A binder for this site on the pyridoxamine 5'-phosphate oxidase N-terminal domain-containing protein from Campylobacterales faced a mixed chemical problem. Lysines and arginines lay among hydrophobic side chains on a surface built from strands, loops and helices, so charged and nonpolar groups had to be accommodated side by side. All structures and outcomes described here were computed, and none was tested by experiment.

Target sequence: MTQEILDFLDKNVTFLATKGTCGNPRVRPIKSALYKDEKLYFCTSNKKGMYKHMQNFSGVELSAFDGENMWIRIRGEVKFDSNLAIKEAMFEKYPSLERIYQTPQNPDFVVFYLEKVSIKIQDFKGRDEVLTLA

Starting design, an 82-residue helical minibinder: GEIEEAEREAEEASQPVMDLYRAGNASNEELVAARSAFRRALDAFKRAVESSPEATEEDRDAYQEHNDDHLDQQDVFYMSNQ

Co-folded model of the target and the binder:
């Protein structure tokens, strides 16, 4: 994982695509990237449909665009994680989570990371790069 | 009916959360209170759908879409403005 990609995820809203329970694609915005312990984490609520989708089918793709020139696509397989230290690190990076969940121990609050990560980096000026992670 | 009324109330309860954010001067306590009121309205909508013997798959999908659409908007707004 490079600092450029981490900065891009922190600056730009990411759209996460999941396989809906009916089999149709579903997409929503998220902005919760955290790179820790060599894993790319995100967070969500287990009250949202995306949680059910990712439990039923772990393959996902995320996309983000900087509003002008560059976009990335991140493909991977979701693994949910009950690690309280990661949940606490999320609250440390994103203080606004207190307004949403109040505490890292909120039973609705879940974190997940991606395995088998493939990242494509492209722009309107001919950039076309691939980065893979474990 | 009861489902449509609960849906309307959930829609109405979502607006104060966004209004407080847009004003830019709300305390954490005010935002938590507004978010909690919205959660209660969503829970009532869910209960209306779950308790109705005539509820359809479309009614259950409408609940899930309201829940997700509004929470996603609110959450991304908060996460974008640390």
């Amino acid at each position: 994982m490079t600092q450029e990609i981490l900065d891009f995820l922190d600056k730009n809203v990411t759209f996460l695509a999941t396989k809906g329970t009916c089999g149709n694609p579903r997409v929503r915005p998220i902005k919760s990237a955290l790179y820790k312990d060599e894993k790319l984490y995100f967070c969500t609520s287990n009250k949202k449909g995306m949680y059910k989708h990712m439990q039923n089918f772990s393959g996902v793709e995320l996309s983000a665009f900087d509003g002008e020139n560059m976009w990335i696509r991140i493909r991977g397989e979701v693994k949910f994680d009950s690690n309280l230290a990661i949940k606490e690190a999320m609250f440390e990076k994103y203080p606004s989570l207190e307004r949403i969940y109040q505490t890292p121990q909120n039973p609705d609050f879940v974190v997940f990371y991606l395995e088998k990560v493939s990242i494509k980096i492209q722009d309107f000026k001919g950039r076309d790069e691939v980065l893979t992670l474990a | 009916g009861e489902i449509e009324e609960a849906e309307r109330e959930a829609e109405e309860a979502s607006q104060p959360v966004m209004d407080l954010y847009r004003a830019g001067n709300a305390s954490n306590e005010e935002l938590v209170a507004a978010r909690s009121a919205f959660r209660r309205a969503l829970d009532a909508f869910k209960r209306a759908v779950e308790s109705s013997p005539e509820a359809t798959e479309e009614d259950r999908d409408a609940y899930q879409e309201h829940n997700d659409d509004h929470l996603d908007q609110q959450d991304v707004f908060y996460m974008s403005n640390q």

The starting design, which engaged the target mainly through its third helix, served as the initial running best. Each mutant was made from the running best and compared with it.

The first mutant carried Tyr78Arg. The binder's Tyr78 had rested against target Arg99 and Ile100, with its backbone hydrogen-bonded to Ser96. The mutant ranked lower. The new arginine lay close to target Arg99, so repulsion between like charges, together with the loss of the ring's packing, probably explained the drop.

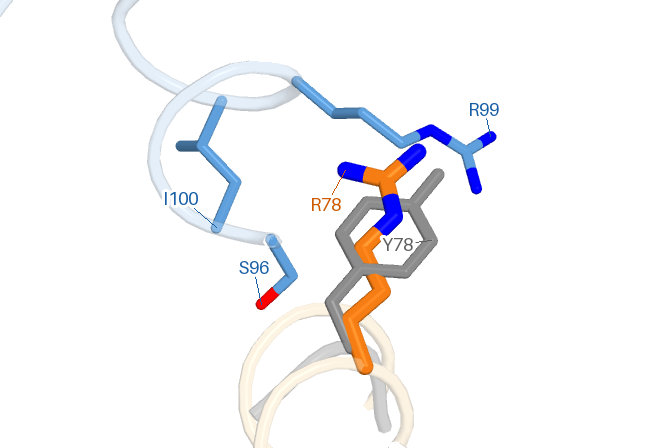
Tyr78Arg beside target Ser96, Arg99 and Ile100, with the old side chain in gray, the new one in orange and target residues in blue. Here and below, any dashes link polar atoms that lie close in one sampled model; the text counts only contacts that most of the models share.

Asp72Gln altered a binder residue that packed against target Arg28 and Pro29 and formed a salt bridge with Lys48. Predicted affinity fell sharply. The model could not place the binder reliably, leaving no new contacts to interpret. Glutamine is neutral and longer than aspartate, so it may have lacked both the charge and the fit for this basic patch.

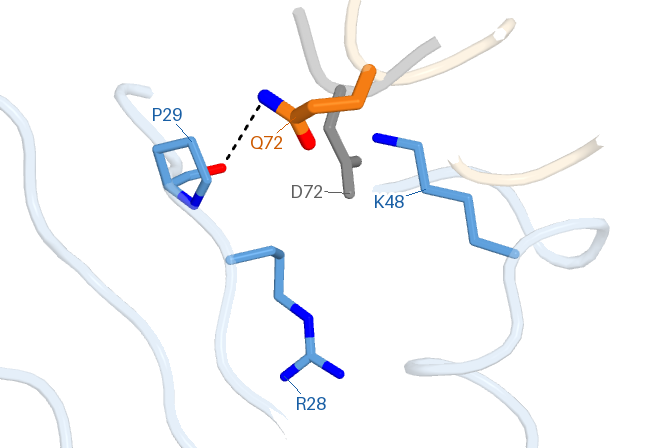
Asp72Gln with target Arg28, Pro29 and Lys48.

Asp75Glu lengthened another partner of target Lys48, an aspartate that also touched Ile100. The ranking was essentially unchanged. Glu75 kept the salt bridge, while the binder's Gln74 took over the contact with Ile100. The position apparently had room for an extra methylene when the negative charge was retained.

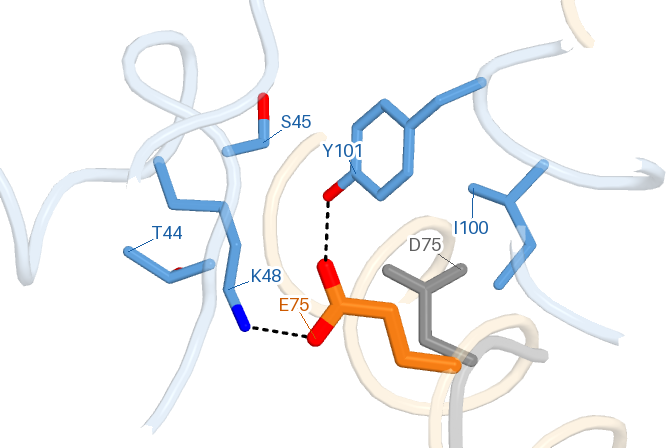
Asp75Glu with target Lys48, Ile100 and Tyr101.

In Ser80Phe, an aromatic ring replaced a serine that only grazed target Val13 and Lys31. Predicted affinity stayed about level. Phe80 packed against Val13, Pro29, Ile30 and Lys31, and its backbone hydrogen-bonded to Lys31. However, the binder's Val76 lost Pro29, and Met79 lost Lys31 and Ser32, suggesting that the ring gained its contacts at its neighbors' expense. The serine was retained.

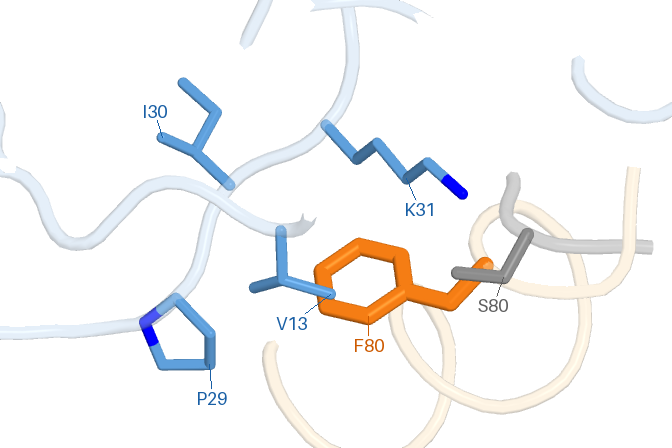
Ser80Phe with target Val13, Pro29, Ile30 and Lys31.

The next mutant combined Asp72Leu, Met79Gln and Ser80Ala. Besides the salt-bridging Asp72 and the peripheral Ser80, it changed Met79, which nestled among target Lys31, Ser32, Tyr94, Leu97 and Ile100. It was far less likely to bind, by the model, and no dependable complex emerged. Removing a charge beside Lys48 and putting an amide in a largely nonpolar pocket were both plausible causes, but their effects could not be separated.

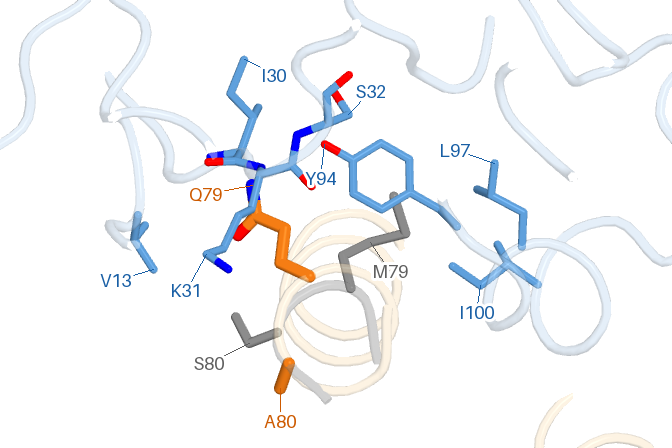
Met79Gln and Ser80Ala, overlaid on the earlier design's pose, with target Val13, Lys31, Tyr94, Leu97 and Ile100.

Glu65Ser, Asp72Glu and Met79Val were then made together. Glu65 had only brushed target Arg26, whereas Asp72 paired with Lys48 and Met79 reached toward Tyr94 and Leu97. The mutant underperformed severely in silico, and its binding mode was unresolved. Keeping an acid at position 72 was therefore insufficient in this combination. Glutamate may have been too long there, or the short, branched valine may have left the pocket underfilled.

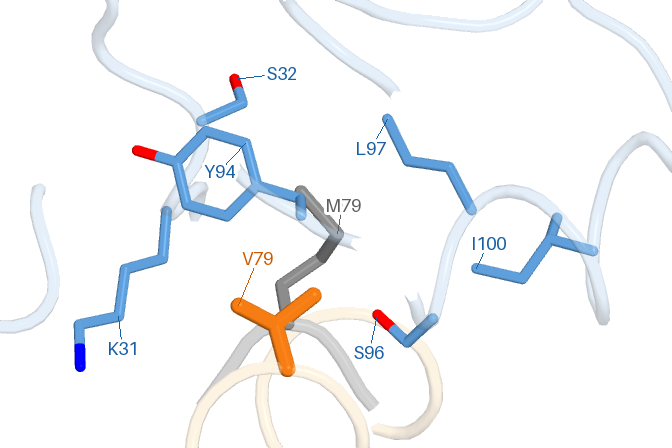
Met79Val with target Lys31, Ser32, Tyr94, Leu97 and Ile100.

Asp68His replaced a binder residue that lay against target Lys48 and hydrogen-bonded to the backbone of Gly49. The edit was predicted to weaken binding greatly, and the model found no convincing placement. A small carboxylate is well suited to accepting a backbone hydrogen bond beside a lysine, and the bulkier, mostly neutral imidazole probably could not do the same job.

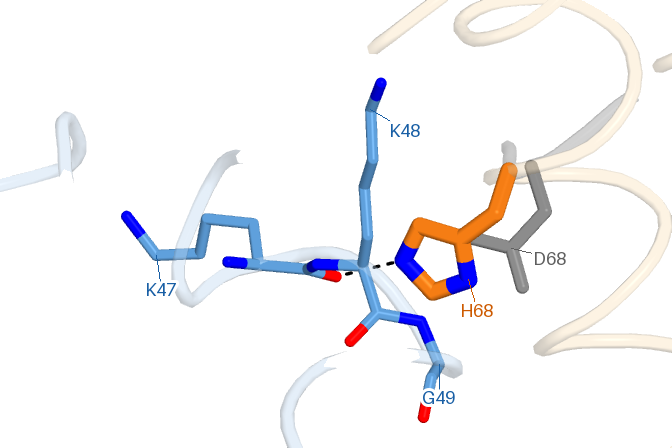
Asp68His with target Lys47, Lys48 and Gly49.

Leu71Tyr enlarged a side chain that had only glancing contact with target Lys48. This mutant ranked below the running best. Tyr71 made the same marginal contact, so the ring added nothing evident, but the contacts did not explain the decline.

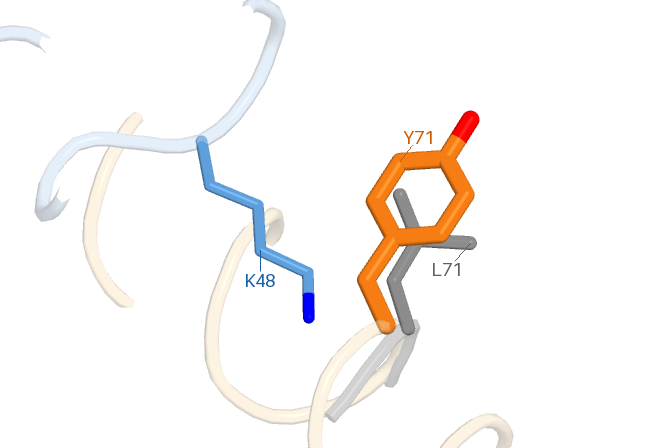
Leu71Tyr with target Lys48.

Asp75Arg reversed the charge of the residue that paired with target Lys48 and touched Ile100. Predicted affinity dropped steeply, with no trustworthy structure of the complex. Since glutamate had been tolerated here, the likely cause was the exchange of a salt bridge for repulsion from Lys48, perhaps compounded by arginine's size.

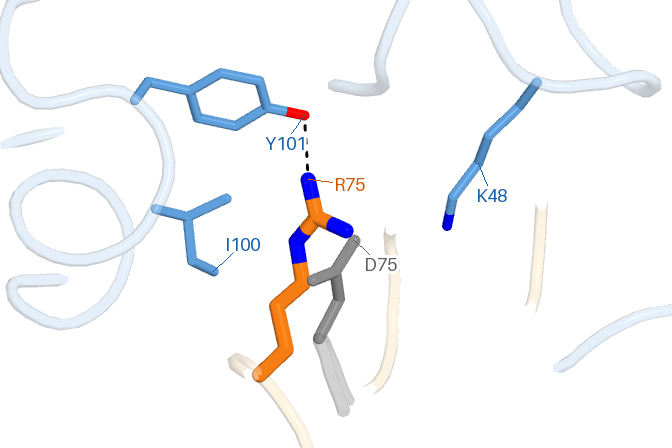
Asp75Arg with target Lys48, Ile100 and Tyr101.

Leu71Asp, Val76Leu and Met79Tyr followed as one mutant. Leu71 had skimmed target Lys48, Val76 had packed against Pro29, and Met79 had occupied the pocket by Tyr94 and Leu97. The mutant ranked far lower and could not be docked with confidence. Larger side chains at positions 76 and 79 may have crowded the interface, although no single edit could be blamed.

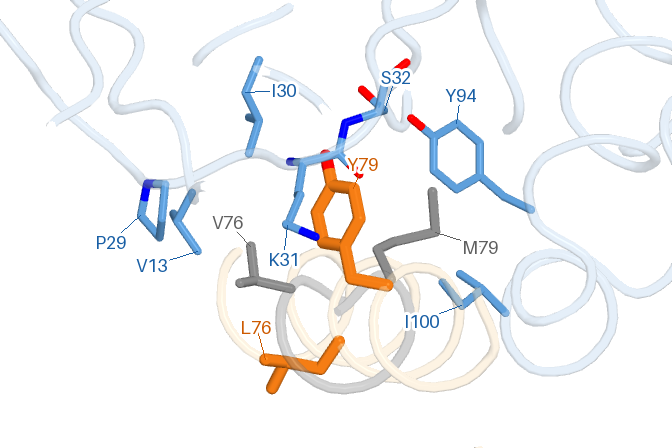
Met79Tyr and Val76Leu, overlaid on the earlier design's pose, with target Val13, Pro29, Lys31, Tyr94 and Ile100.

Arg22Ala shortened a residue in the binder's first helix that had no consistent contact with the target. The mutant outperformed the starting design in silico and became the running best. The binder shifted, bringing Ala22 against target Phe15, Met18 against Phe15 and Pro29, and Tyr21 against Val13. Its Gln64 and Asn67 gave up hydrogen bonds to the backbone of target Lys47. Removing the long, charged side chain probably let the first helix settle onto this hydrophobic patch, a gain that seemed to outweigh the lost polar contacts.

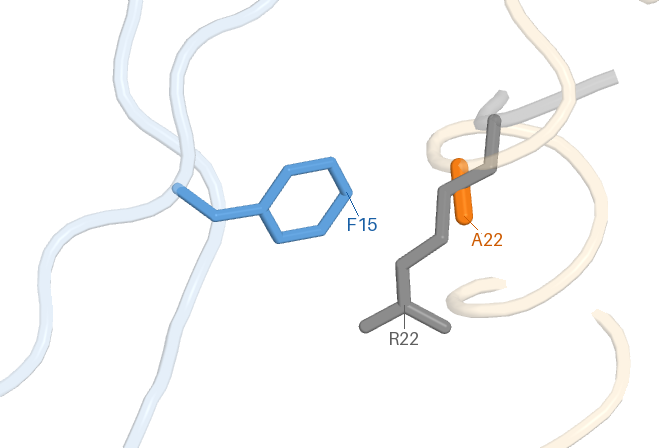
Arg22Ala with target Phe15, the old binder overlaid on the new pose.

On this background, Gln73Gly removed a side chain that rested on target Pro29. The mutant was much less likely to bind, by the model. Gly73 made no steady contact, and the binder moved again, regaining hydrogen bonds to target Arg99 and Lys47 but losing the packing of Met18 and Tyr21. Gln73 may have braced the new orientation, and glycine also tends to destabilize helices.

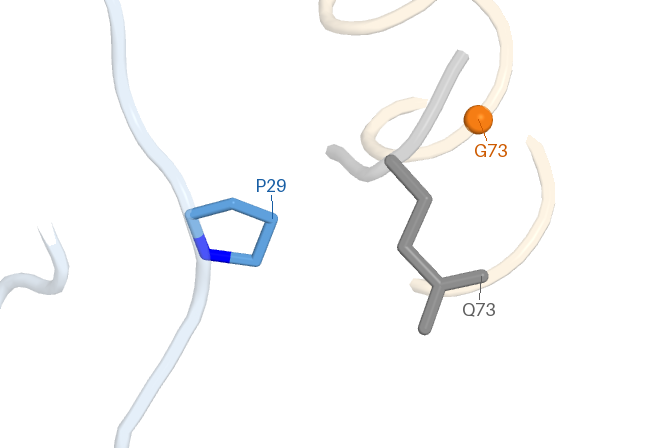
Gln73Gly with target Pro29.

Another mutant joined Gln64Lys, Ser80Leu and Gln82Asn. Gln64 no longer had a steady partner, and Ser80 lightly touched target Val13 and Lys31. The terminal Gln82 packed against Tyr94 and Pro95 and hydrogen-bonded to Lys93 and Ser96. Predicted affinity rose, and all three edits were carried forward in a new running best. Lys64 hydrogen-bonded to the backbone of target Lys47, Leu80 packed against Val13 and Lys31, and Asn82 kept Pro95 and Ser96. Elsewhere, the binder's Asp72 gained a salt bridge with target Arg28, Met18 reached the same arginine, and Glu65 hydrogen-bonded to His53. Better anchoring at both ends of the third helix may have seated it more closely, but the credit could not be divided among the edits.

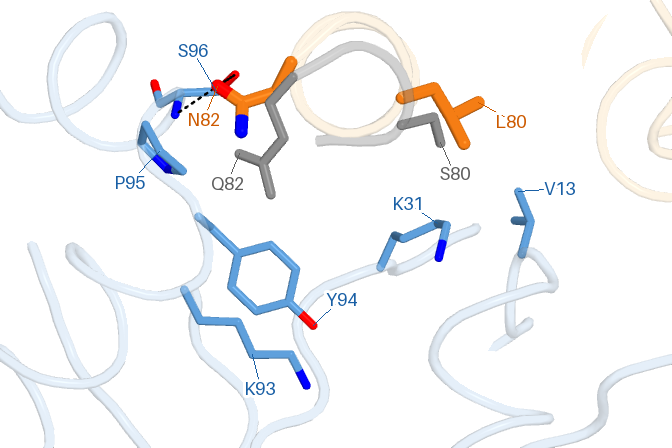
Gln82Asn and Ser80Leu with target Val13, Lys31, Tyr94, Pro95 and Ser96.

Tyr21Met, Asp68Trp and Met79Phe altered three separate contact regions. Tyr21 had covered target Val13, Phe15 and Pro29, Asp68 had engaged Lys48 and Gly49, and Met79 had packed among Lys31, Ser32, Tyr94 and Leu97. Together the edits were predicted to weaken binding markedly, and the binder's position became uncertain. The earlier histidine result made tryptophan at position 68 a likely contributor, though the other edits may also have mattered.

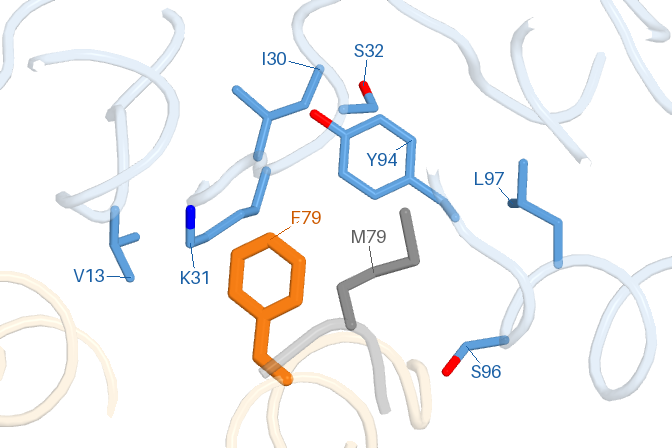
Met79Phe, overlaid on the earlier design's pose, with target Lys31, Ser32, Tyr94 and Leu97.

Leu71Ala trimmed the side chain at the fringe of target Lys48. The mutant ranked about level with the running best and was not adopted. Ala71 also barely reached the lysine, suggesting that the leucine contributed little to the interface.

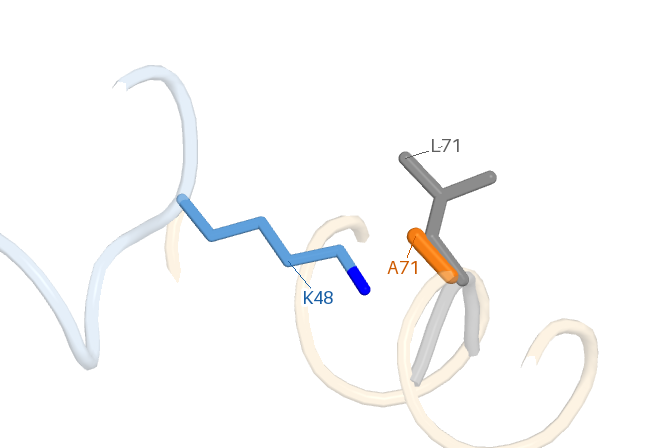
Leu71Ala with target Lys48.

Leu71Ala was then combined with Gln73Gly and Asp75Glu. The original residues had, respectively, grazed target Lys48, packed against Pro29, and paired with Lys48 while touching Ile100. The combination underperformed in silico. Glu75 preserved both contacts, but Gly73 scarcely reached Pro29, and the binder's Met18 and Met79 lost target Arg28 and Ser32, respectively. Glycine was the most likely cause, because the other two edits had each been neutral alone.

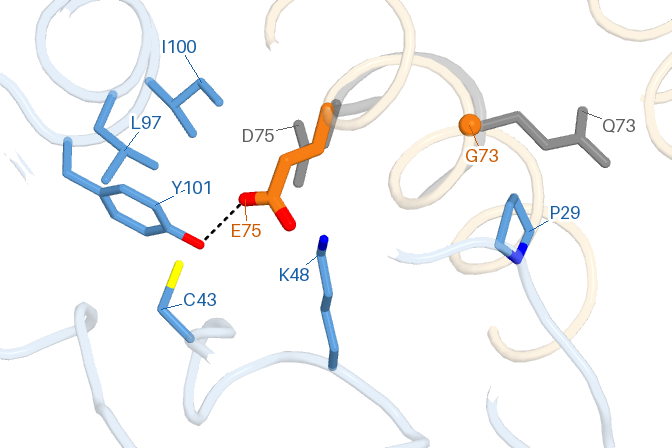
Asp75Glu and Gln73Gly with target Pro29, Lys48 and Ile100.

Ala22Met, Met79Leu and Leu80Lys changed the residues facing target Phe15, the Tyr94 and Leu97 pocket, and Val13 and Lys31, respectively. Predicted affinity fell a long way. Met22 made no stable contact, and the binder's Met18 lost target Phe15, Val27 and Arg28. Leu79 stayed in the pocket but lost Ser32, while Lys80 touched only Lys31. A long side chain at position 22 may again have kept the first helix away, and Lys80 traded nonpolar packing for a positive charge beside a target lysine. Neither effect was isolated.

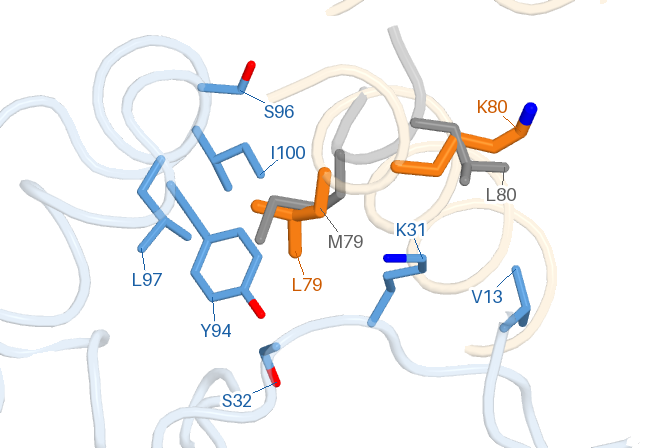
Met79Leu and Leu80Lys with target Val13, Lys31, Ser32, Tyr94 and Leu97.

A further mutant contained Ala37Arg, Asp75Glu and Met79Leu. Ala37, in the second helix, had no regular target contact, Asp75 engaged Lys48 and Ile100, and Met79 packed among Lys31, Ser32, Tyr94 and Leu97. The ranking hardly moved, and the running best was kept. Arg37 stayed clear of the target, Glu75 added a hydrogen bond to Tyr101, and Leu79 reproduced the methionine's contacts. Leucine thus seemed an adequate substitute, which pointed to positions 22 and 80 as the source of the preceding mutant's decline.

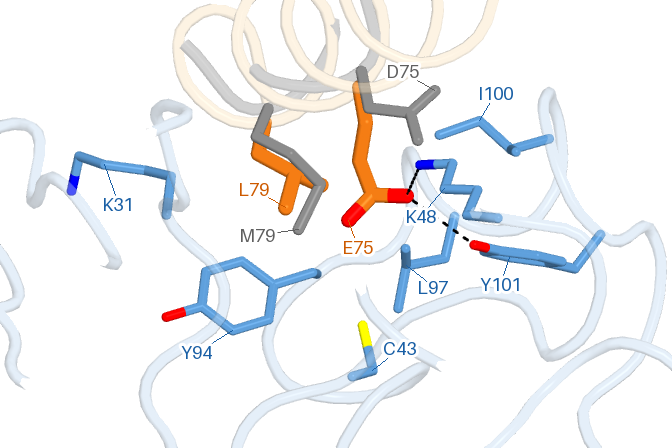
Met79Leu and Asp75Glu with target Lys31, Lys48, Tyr94, Leu97 and Tyr101.

The best design overall carried Arg22Ala, Gln64Lys, Ser80Leu and Gln82Asn. It ranked far higher than the starting design, and its interface was predicted with confidence.

Final sequence: GEIEEAEREAEEASQPVMDLYAAGNASNEELVAARSAFRRALDAFKRAVESSPEATEEDRDAYKEHNDDHLDQQDVFYMLNN

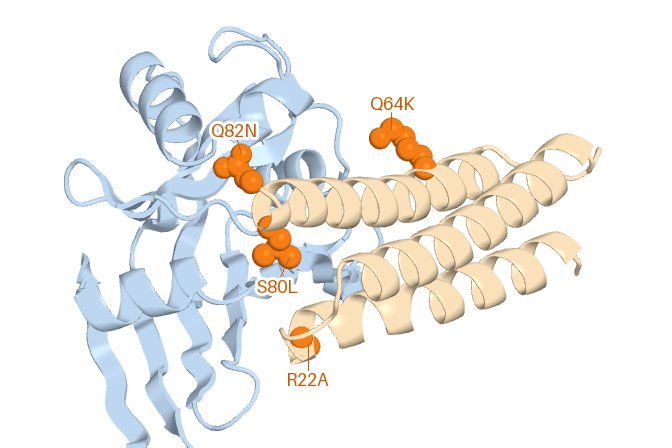
The final complex, with the target in pale blue, the binder in pale orange and the side chains that differ from the start as orange spheres.

Overall, the predictions favored an acidic helical face against the target's basic residues. Aspartate was preferred at binder position 68, beside Lys48 and the Gly49 backbone, and at 72, between Arg28 and Lys48. Position 75 accepted either aspartate or glutamate, and Glu65 and Asp69 paired with target Arg26 in the final model.

Around these charges, the predictions favored closely fitted packing. A small residue at position 22 accompanied the packing of Met18 and Tyr21 over the target's Val13, Phe15 and Pro29 patch, which Gln73 and Val76 also helped cover. Tyrosine suited position 78 beside Arg99 and Ile100, and methionine or leucine suited position 79 against Tyr94 and Leu97. Lys64, Leu80 and Asn82 were favored as a set. The changes to avoid, by the model, were arginine at 75 or 78, loss of the aspartate at 68 or 72, glycine at 73 and tyrosine at 71. Long side chains at 22, lysine at 80, and polar, β-branched or aromatic residues at 79 were also suspect, although the evidence against them came mostly from combined edits.